Editing a minibinder against pyridoxamine 5'-phosphate oxidase

The target is an FMN-binding pyridoxamine 5'-phosphate oxidase from Actinomycetes, or possibly one domain of it, and the binder is a 75-residue helical miniprotein. Every structure and outcome here is predicted by computer, and none is measured.

Target sequence: MSSSSQTEQQQITFDEVSGLLAEARNYWICTVRPDSRPHAAPVWAVWRNGCVVFSSPDSTVKARNLETNAEATVHLESGDEVVIVDGHATRVDDEDELRALGAAFTEKYGAITGVAYDLVQARSMGMAVISVRAEVVRGWHAGAAFMANRWTLGPDGLPVAQTSVNAADLA

Starting design: SSSEEKIEKFLEEFKRLLKELIEAKKNGASSETIQKIIQKMRQLVADFVFDIDDDDDEFQFILFNLIFKVINFLQ

In silico complex, binder last:
């Protein structure tokens, strides 16, 4: 095992975080109610071009919250291998984008469910397709005790800045 | 009433509408007839989702997939 391999195992890389985001089955989306109380709900999603994209009925609390406050946090399930995304939500309306996202959803979840996820037609049944564009991504391995990395992403979904924190240096 | 009771009522009505939709399509019903059934299903979903206020997260995934199964059937 090389020294660079040991270092990378202790500090999560953006490629590793991106892989975790792509592979996750479940995502927690956190939104803000009109009265400023938090809301959290699990969703299925795809990670694509720096965005976490999900679909739900328009009338859900999370969908309504995002209509009045587009700021969202999305995080993965584990507190031991942590990934947290802070971003800005927009509705996806472009048919070519919806077709590509539907193919990605079907590739990811279709074998589990036997369902083709036709996101173009989802809106006919009152479903929204919502894209959370990642602005900041944070990640760490809990085994390395709060050795956190923070990436600021550009509009293309690629890192433009990185800050690293080592909890051992802070204690 | 409990969330379980609301879910049971929703599922019974959704299945009834789905059966009606399948029968209508099999029998070559008009686009207008098909769209009326779809609109009833949309309204049923909207009312149900508003009523339970996302309190039952497990059922959200069931509902998500039921909706896409209807969409697949209509293709």
């Amino acid at each position: 095992m090389s020294s660079s391999s040991q270092t990378e195992q202790q500090q999560i890389t953006f490629d590793e975080v991106s892989g975790l985001l792509a592979e996750a089955r479940n995502y927690w989306i956190c939104t803000v109610r009109p009265d400023s109380r938090p809301h959290a709900a699990p969703v299925w999603a795809v990670w694509r071009n720096g965005c976490v994209v999900f679909s739900s009925p328009d009338s859900t609390v999370k969908a309504r919250n995002l209509e009045t406050n587009a700021e969202a946090t999305v995080h993965l399930e584990s507190g031991d291998e942590v990934v947290i995304v802070d971003g800005h939500a927009t509705r996806v309306d472009d048919e070519d984008e919806l077709r590509a996202l539907g193919a990605a959803f079907t590739e990811k979840y279709g074998a589990i469910t036997g369902v083709a996820y036709d996101l173009v037609q989802a809106r006919s049944m009152g479903m929204a397709v919502i894209s959370v564009r990642a602005e900041v991504v944070r990640g760490w391995h809990a085994g390395a005790a709060f050795m956190a990395n923070r990436w600021t992403l550009g509009p293309d979904g690629l890192p433009v800045a990185q800050t690293s924190v080592n909890a051992a240096d802070l204690a | 009433s409990s969330s379980e009771e609301k879910i049971e009522k929703f599922l019974e009505e959704f299945k009834r509408l789905l059966k009606e939709l399948i029968e209508a399509k099999k029998n070559g019903a008009s686009s207008e007839t098909i769209q009326k059934i779809i609109q009833k299903m949309r309204q049923l979903v909207a009312d149900f989702v508003f009523d339970i206020d996302d309190d039952d997260d497990e059922f959200q995934f069931i509902l998500f997939n039921l909706i896409f199964k209807v969409i697949n059937f209509l293709q």

The starting design engages mainly through its third helix, with Phe61 against the target's Pro42 to Trp44, and Phe64, Ile67, Phe68 and Ile71 along a largely nonpolar surface that includes target Tyr117, Met125 and Met127. The second helix and the loop after it reach target Pro57, Thr60 and Arg64. Below, residues belong to the binder unless marked as the target's.

1. As far as predicted binding goes, pairing p.Val49Ile with p.Phe68Met is detrimental. In the second helix, Ile49 keeps valine's partners. In the third, Met68 picks up target Asp118 but loses the ring's contacts with target Leu119 and Met127. That loss is a plausible cause, though neither edit is isolated.

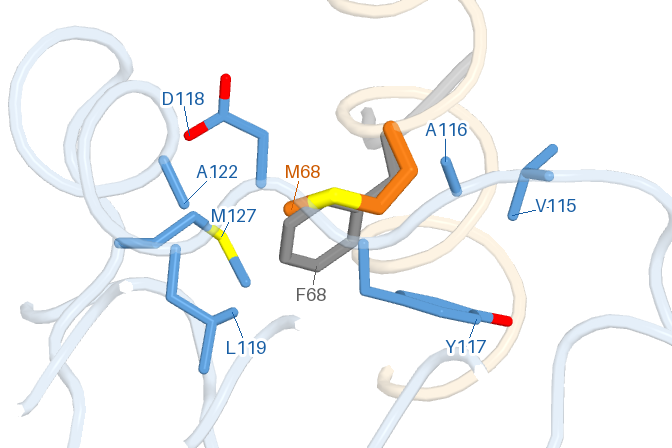
The p.Phe68Met edit near target Tyr117, Leu119 and Met127, with the old side chain gray, the new one orange and target residues blue. Throughout, dashed lines are the polar contacts of just the one model drawn; a bond that most other predictions lack is treated as absent in the text.

2. The loop edit p.Asp54Gly has a roughly neutral influence on modelled binding. Aspartate only grazes target His39 and Val61, and glycine still brushes the latter, so the side chain seems to contribute little here. The starting sequence remains the working design.

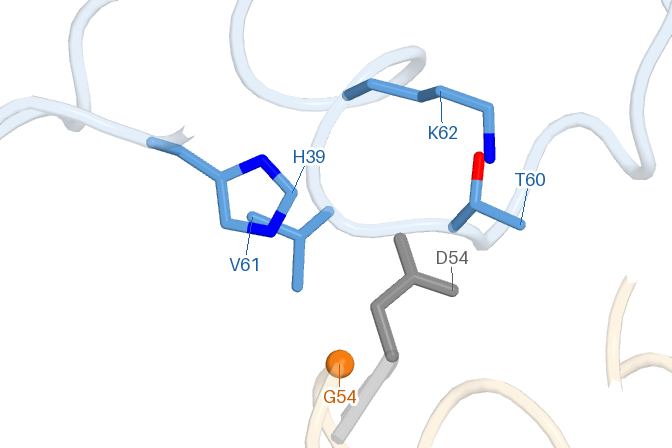
The p.Asp54Gly edit beside target His39 and Val61.

3. For p.Phe64Met, predicted binding is steady. Methionine retains target Ser55 and Met127 but lets go of target Phe105 and Tyr117, and Asn65 loses its hydrogen bond to that tyrosine. New contacts from Asp56 to target Thr60 and Val61 may compensate. The edit is not kept.

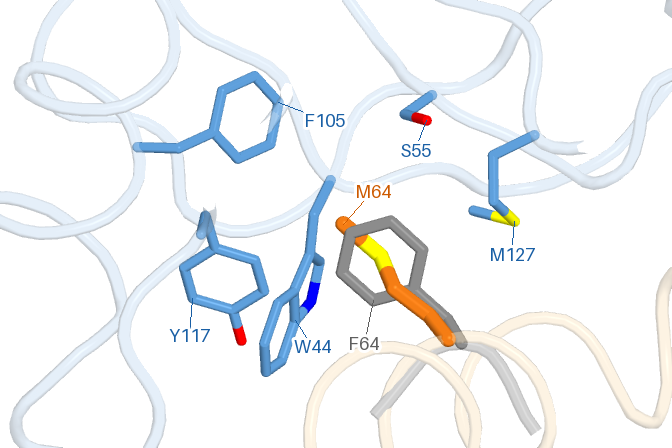
The p.Phe64Met edit among target Ser55, Phe105, Tyr117 and Met127.

4. For the p.Asn72Phe variant, computed affinity falls relative to the working design. Near the end of the third helix, asparagine hydrogen-bonds to the backbone of target Ala116. Phenylalanine still touches that alanine but cannot form the bond, which probably explains the drop. Phe68 also loses target Val115.

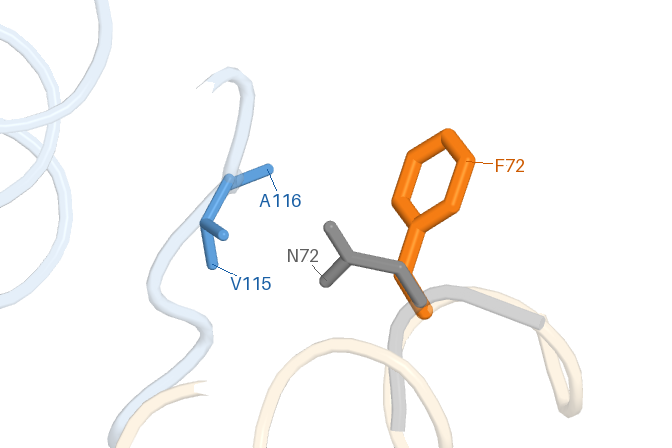
The p.Asn72Phe edit next to target Val115 and Ala116.

5. Here's the deal with p.Gln60Lys plus p.Phe68Lys: this design is predicted to bind far worse. It cannot be placed reliably on the target, so its contacts are unknown. Plausibly, Lys60 repels target Lys62, glutamine's hydrogen-bond partner, while Lys68 brings a charge into a nonpolar patch.

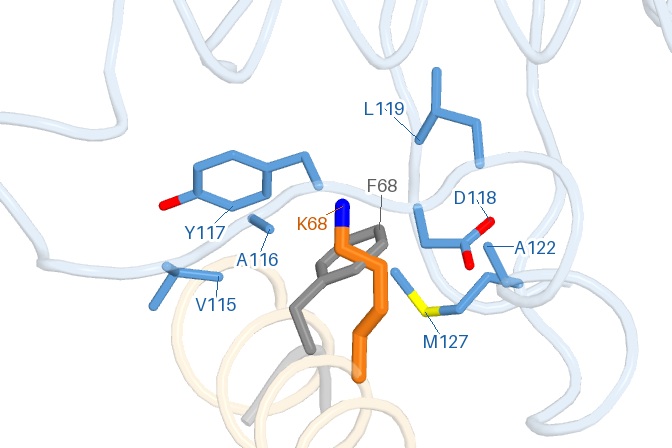
The p.Phe68Lys edit, overlaid on the earlier design's pose, near target Tyr117 and Leu119.

6. What p.Asp57Pro and p.Ile67Tyr do together is sharply reduce predicted binding. Pro57 still meets target Pro42, and Tyr67 keeps target Met125 and Met127 while adding target Pro57. Val49 loses that proline, and Asp53 loses its salt bridge to target Arg64. Proline may disturb the third helix, or tyrosine may crowd its neighbours.

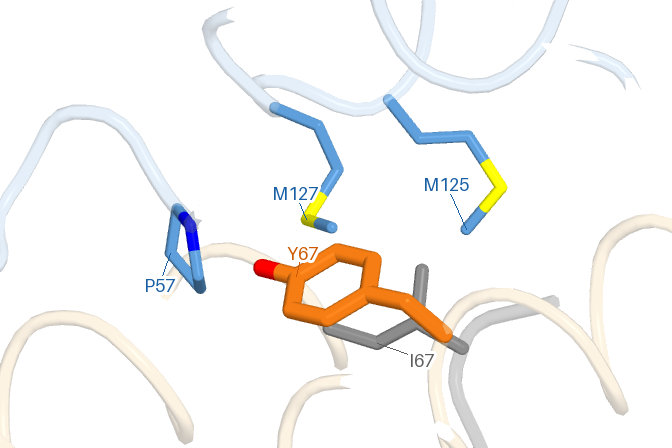
The p.Ile67Tyr edit with target Pro57, Met125 and Met127.

7. For modelled binding, combining p.Asp54Ser with p.Phe68Asn is highly detrimental. Ser54 gives up contacts that were already faint. Asn68 hydrogen-bonds to the backbone of target Asp118 but leaves target Leu119, Ala122 and Met127. The polar bond seems a poor trade for that nonpolar coverage.

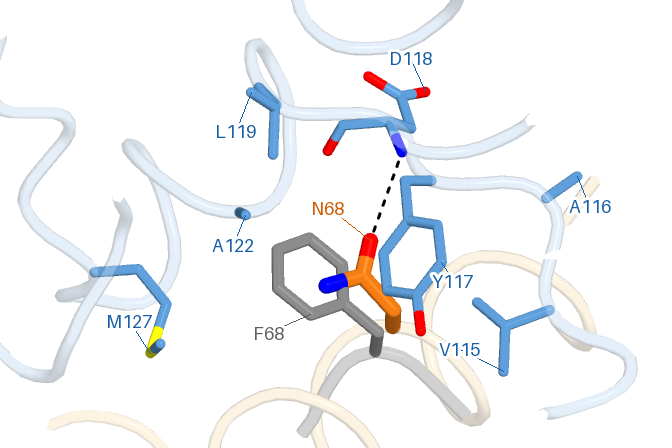
The p.Phe68Asn edit near target Asp118, Leu119 and Ala122.

8. On its own, p.Phe68Ile is predicted to disfavor binding. Isoleucine holds on to target Val115 and Tyr117 but falls short of target Leu119, Ala122 and Met127. This suggests that being hydrophobic is not enough, and that the ring's reach and shape matter.

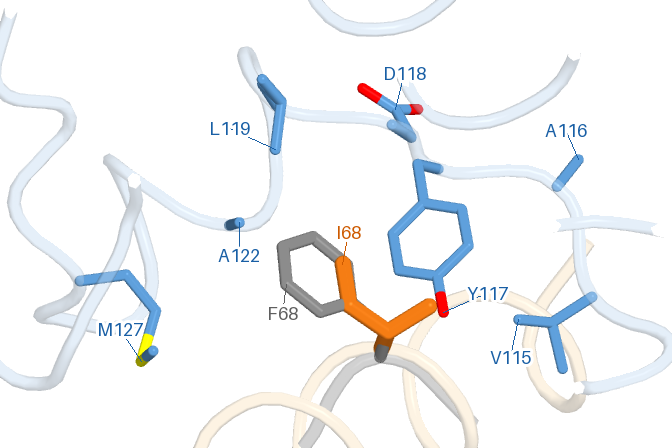
The p.Phe68Ile edit among target Val115, Tyr117 and Leu119.

9. For p.Asp53Glu with p.Phe68Met, computed binding is lower. Glutamate preserves the charge yet loses the salt bridge to target Arg64, and Met68 again misses target Leu119 and Met127. Either could contribute. The working design is still the original.

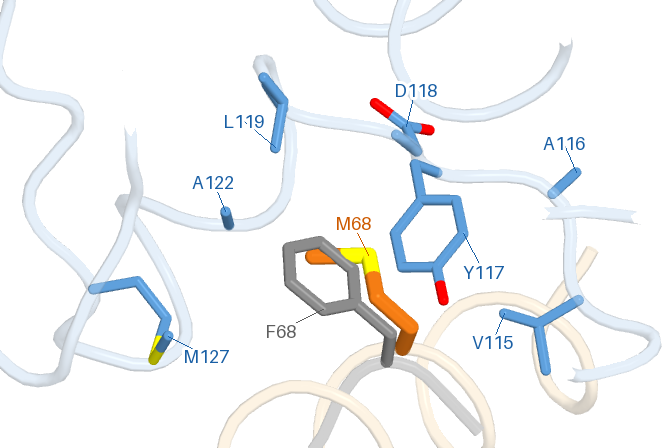
The p.Phe68Met edit beside target Asp118, Leu119 and Met127.

10. For the p.Asp57Leu variant, predicted affinity rises. Early in the third helix, leucine keeps aspartate's contact with target Pro42 and adds target Trp28, and these rings likely suit a nonpolar neighbour better than a charged one. The gain comes even though Asp53 loses its salt bridge to target Arg64. This becomes the working design.

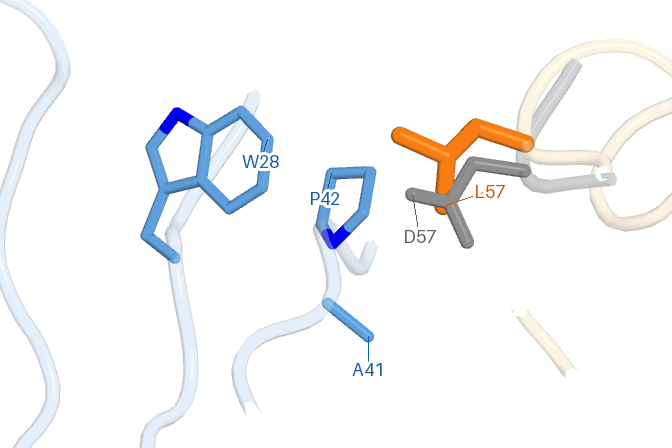
The p.Asp57Leu edit with target Trp28, Ala41 and Pro42.

11. The story with p.Val45Met is that it is expected to bind worse. Valine in the second helix rests against target Pro57, whereas methionine only skims target Ser59 and Met125. The longer, more flexible chain apparently fits less snugly, and Val45 stays.

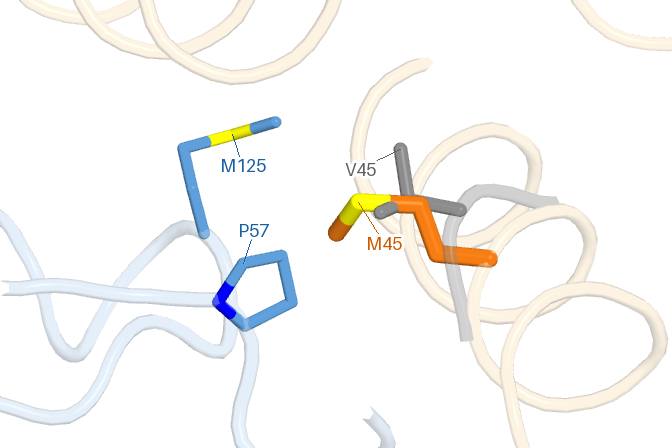
The p.Val45Met edit near target Pro57 and Met125.

12. What p.Phe61Ile does, basically, is boost predicted binding. Phenylalanine lies along target Pro42, Val43 and Trp44, while isoleucine keeps only the tryptophan. However, Leu57 gains target Asn26, Phe64 gains target Phe105, and the Phe50 backbone hydrogen-bonds to target Arg64. A smaller side chain may let its neighbours settle closer. The edit joins the working design.

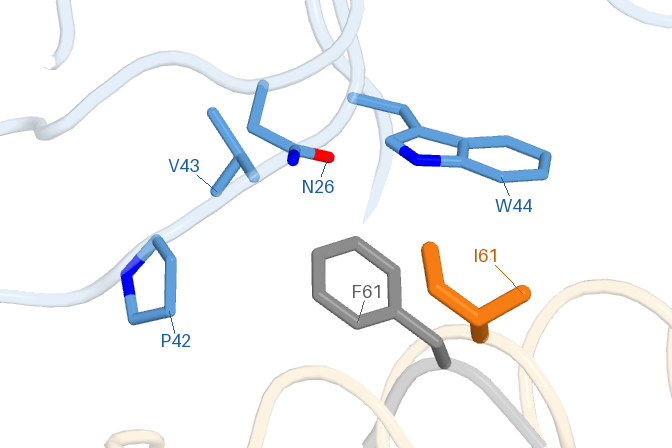
The p.Phe61Ile edit alongside target Pro42, Val43 and Trp44.

13. As far as computed binding goes, p.Asp53Thr is detrimental. In the working design, Asp53 now forms a salt bridge with target Arg33. Uncharged threonine finds no lasting partner, and the Phe50 backbone bond to target Arg64 disappears too. These losses probably account for the decline.

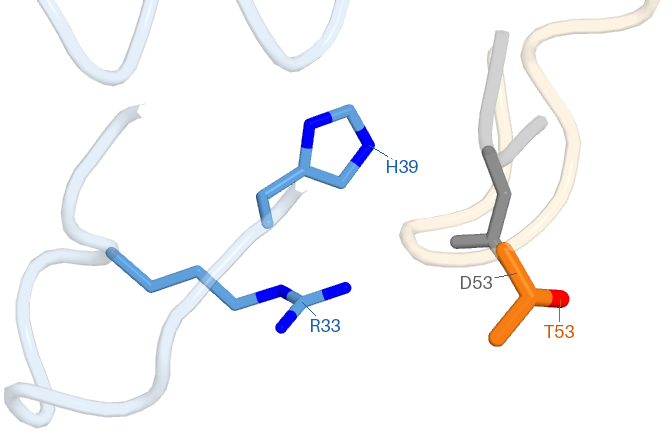
The p.Asp53Thr edit beside target Arg33 and His39.

14. Together, p.Arg42Lys and p.Val70Ala have a roughly neutral influence on predicted binding. Lysine in the second helix meets target Ser124 and Met125, as arginine does. Alanine in the third nearly loses valine's contact with that methionine, but Met41 now reaches it, perhaps compensating. Neither edit is kept.

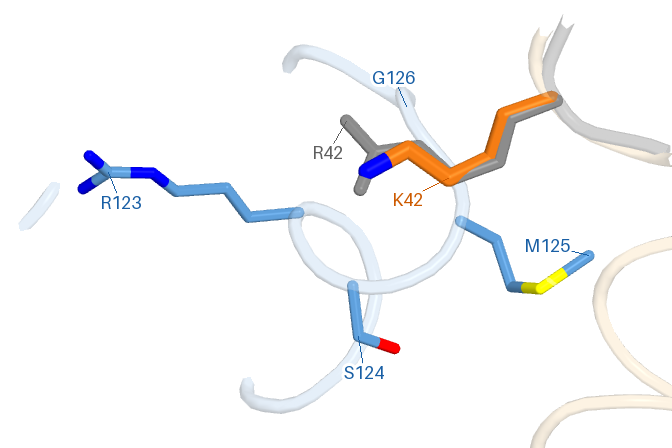
The p.Arg42Lys edit next to target Ser124 and Met125.

15. For p.Phe14Tyr with p.Leu57Ile, modelled binding is steady. Either ring at position 14, in the first helix, only brushes target Met125, and Ile57 shares leucine's contacts with target Asn26 and Pro42. Both swaps appear tolerated, but the working design stays as it is.

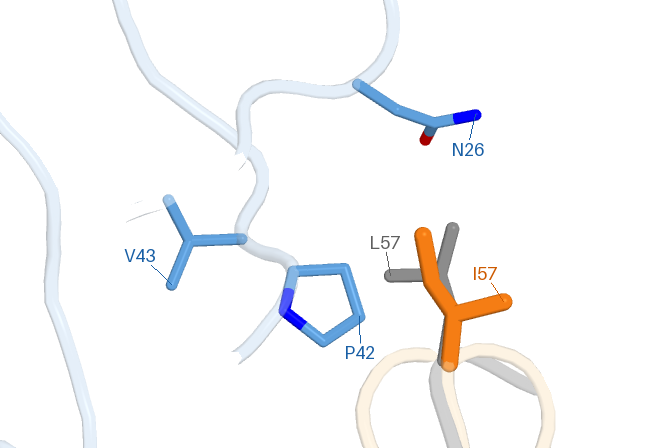
The p.Leu57Ile edit near target Asn26, Pro42 and Val43.

16. For the variant with p.Val49Tyr and p.Phe64Met, predicted affinity rises. Tyr49 keeps target Ser59 and Thr60, adds target Pro57, and takes over from Phe50 the backbone hydrogen bond to target Arg64. Met64 retains target Trp44, Phe105 and Tyr117 but drops target Ser55 and Met127. Tyrosine's larger surface may help, but p.Phe64Met was tested alone only in an earlier background, so the credit belongs to the pair. Both are kept.

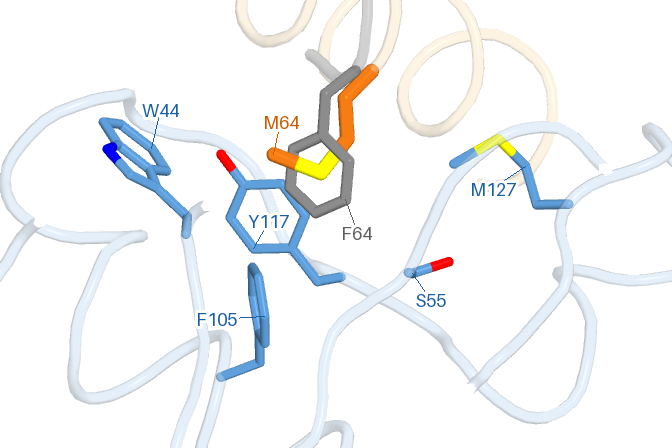
The p.Phe64Met edit among target Trp44, Phe105 and Tyr117.

The best design overall carries p.Val49Tyr, p.Asp57Leu, p.Phe61Ile and p.Phe64Met. It is predicted to bind far better than the start, with a confidently modelled interface.

Final design: SSSEEKIEKFLEEFKRLLKELIEAKKNGASSETIQKIIQKMRQLVADFYFDIDDDDLEFQIILMNLIFKVINFLQ

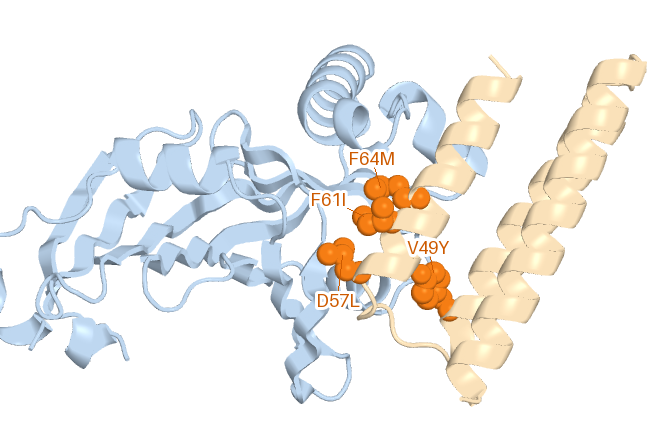
The final complex, with the target pale blue, the binder pale orange and side chains that differ from the start as orange spheres.

For this target, the predictions favor a mostly nonpolar face on the third helix. That means leucine or isoleucine at 57 beside target Pro42, isoleucine at 61 against target Trp44, methionine or phenylalanine at 64, and phenylalanine at 68 spanning target Tyr117, Leu119 and Ala122. On the second helix, they favor compact Val45 and, at least alongside Met64, Tyr49 near target Pro57.

Around that face, the predictions favor specific polar partners: Asp53 for target Arg33, Asn72 for the backbone of target Ala116, and probably Gln60 for target Lys62. They argue against removing those groups, putting methionine at 45, or replacing Phe68, since every design without that ring fares worse. Lysine at 60, proline at 57 and tyrosine at 67 also deserve caution, though each appears only alongside another edit.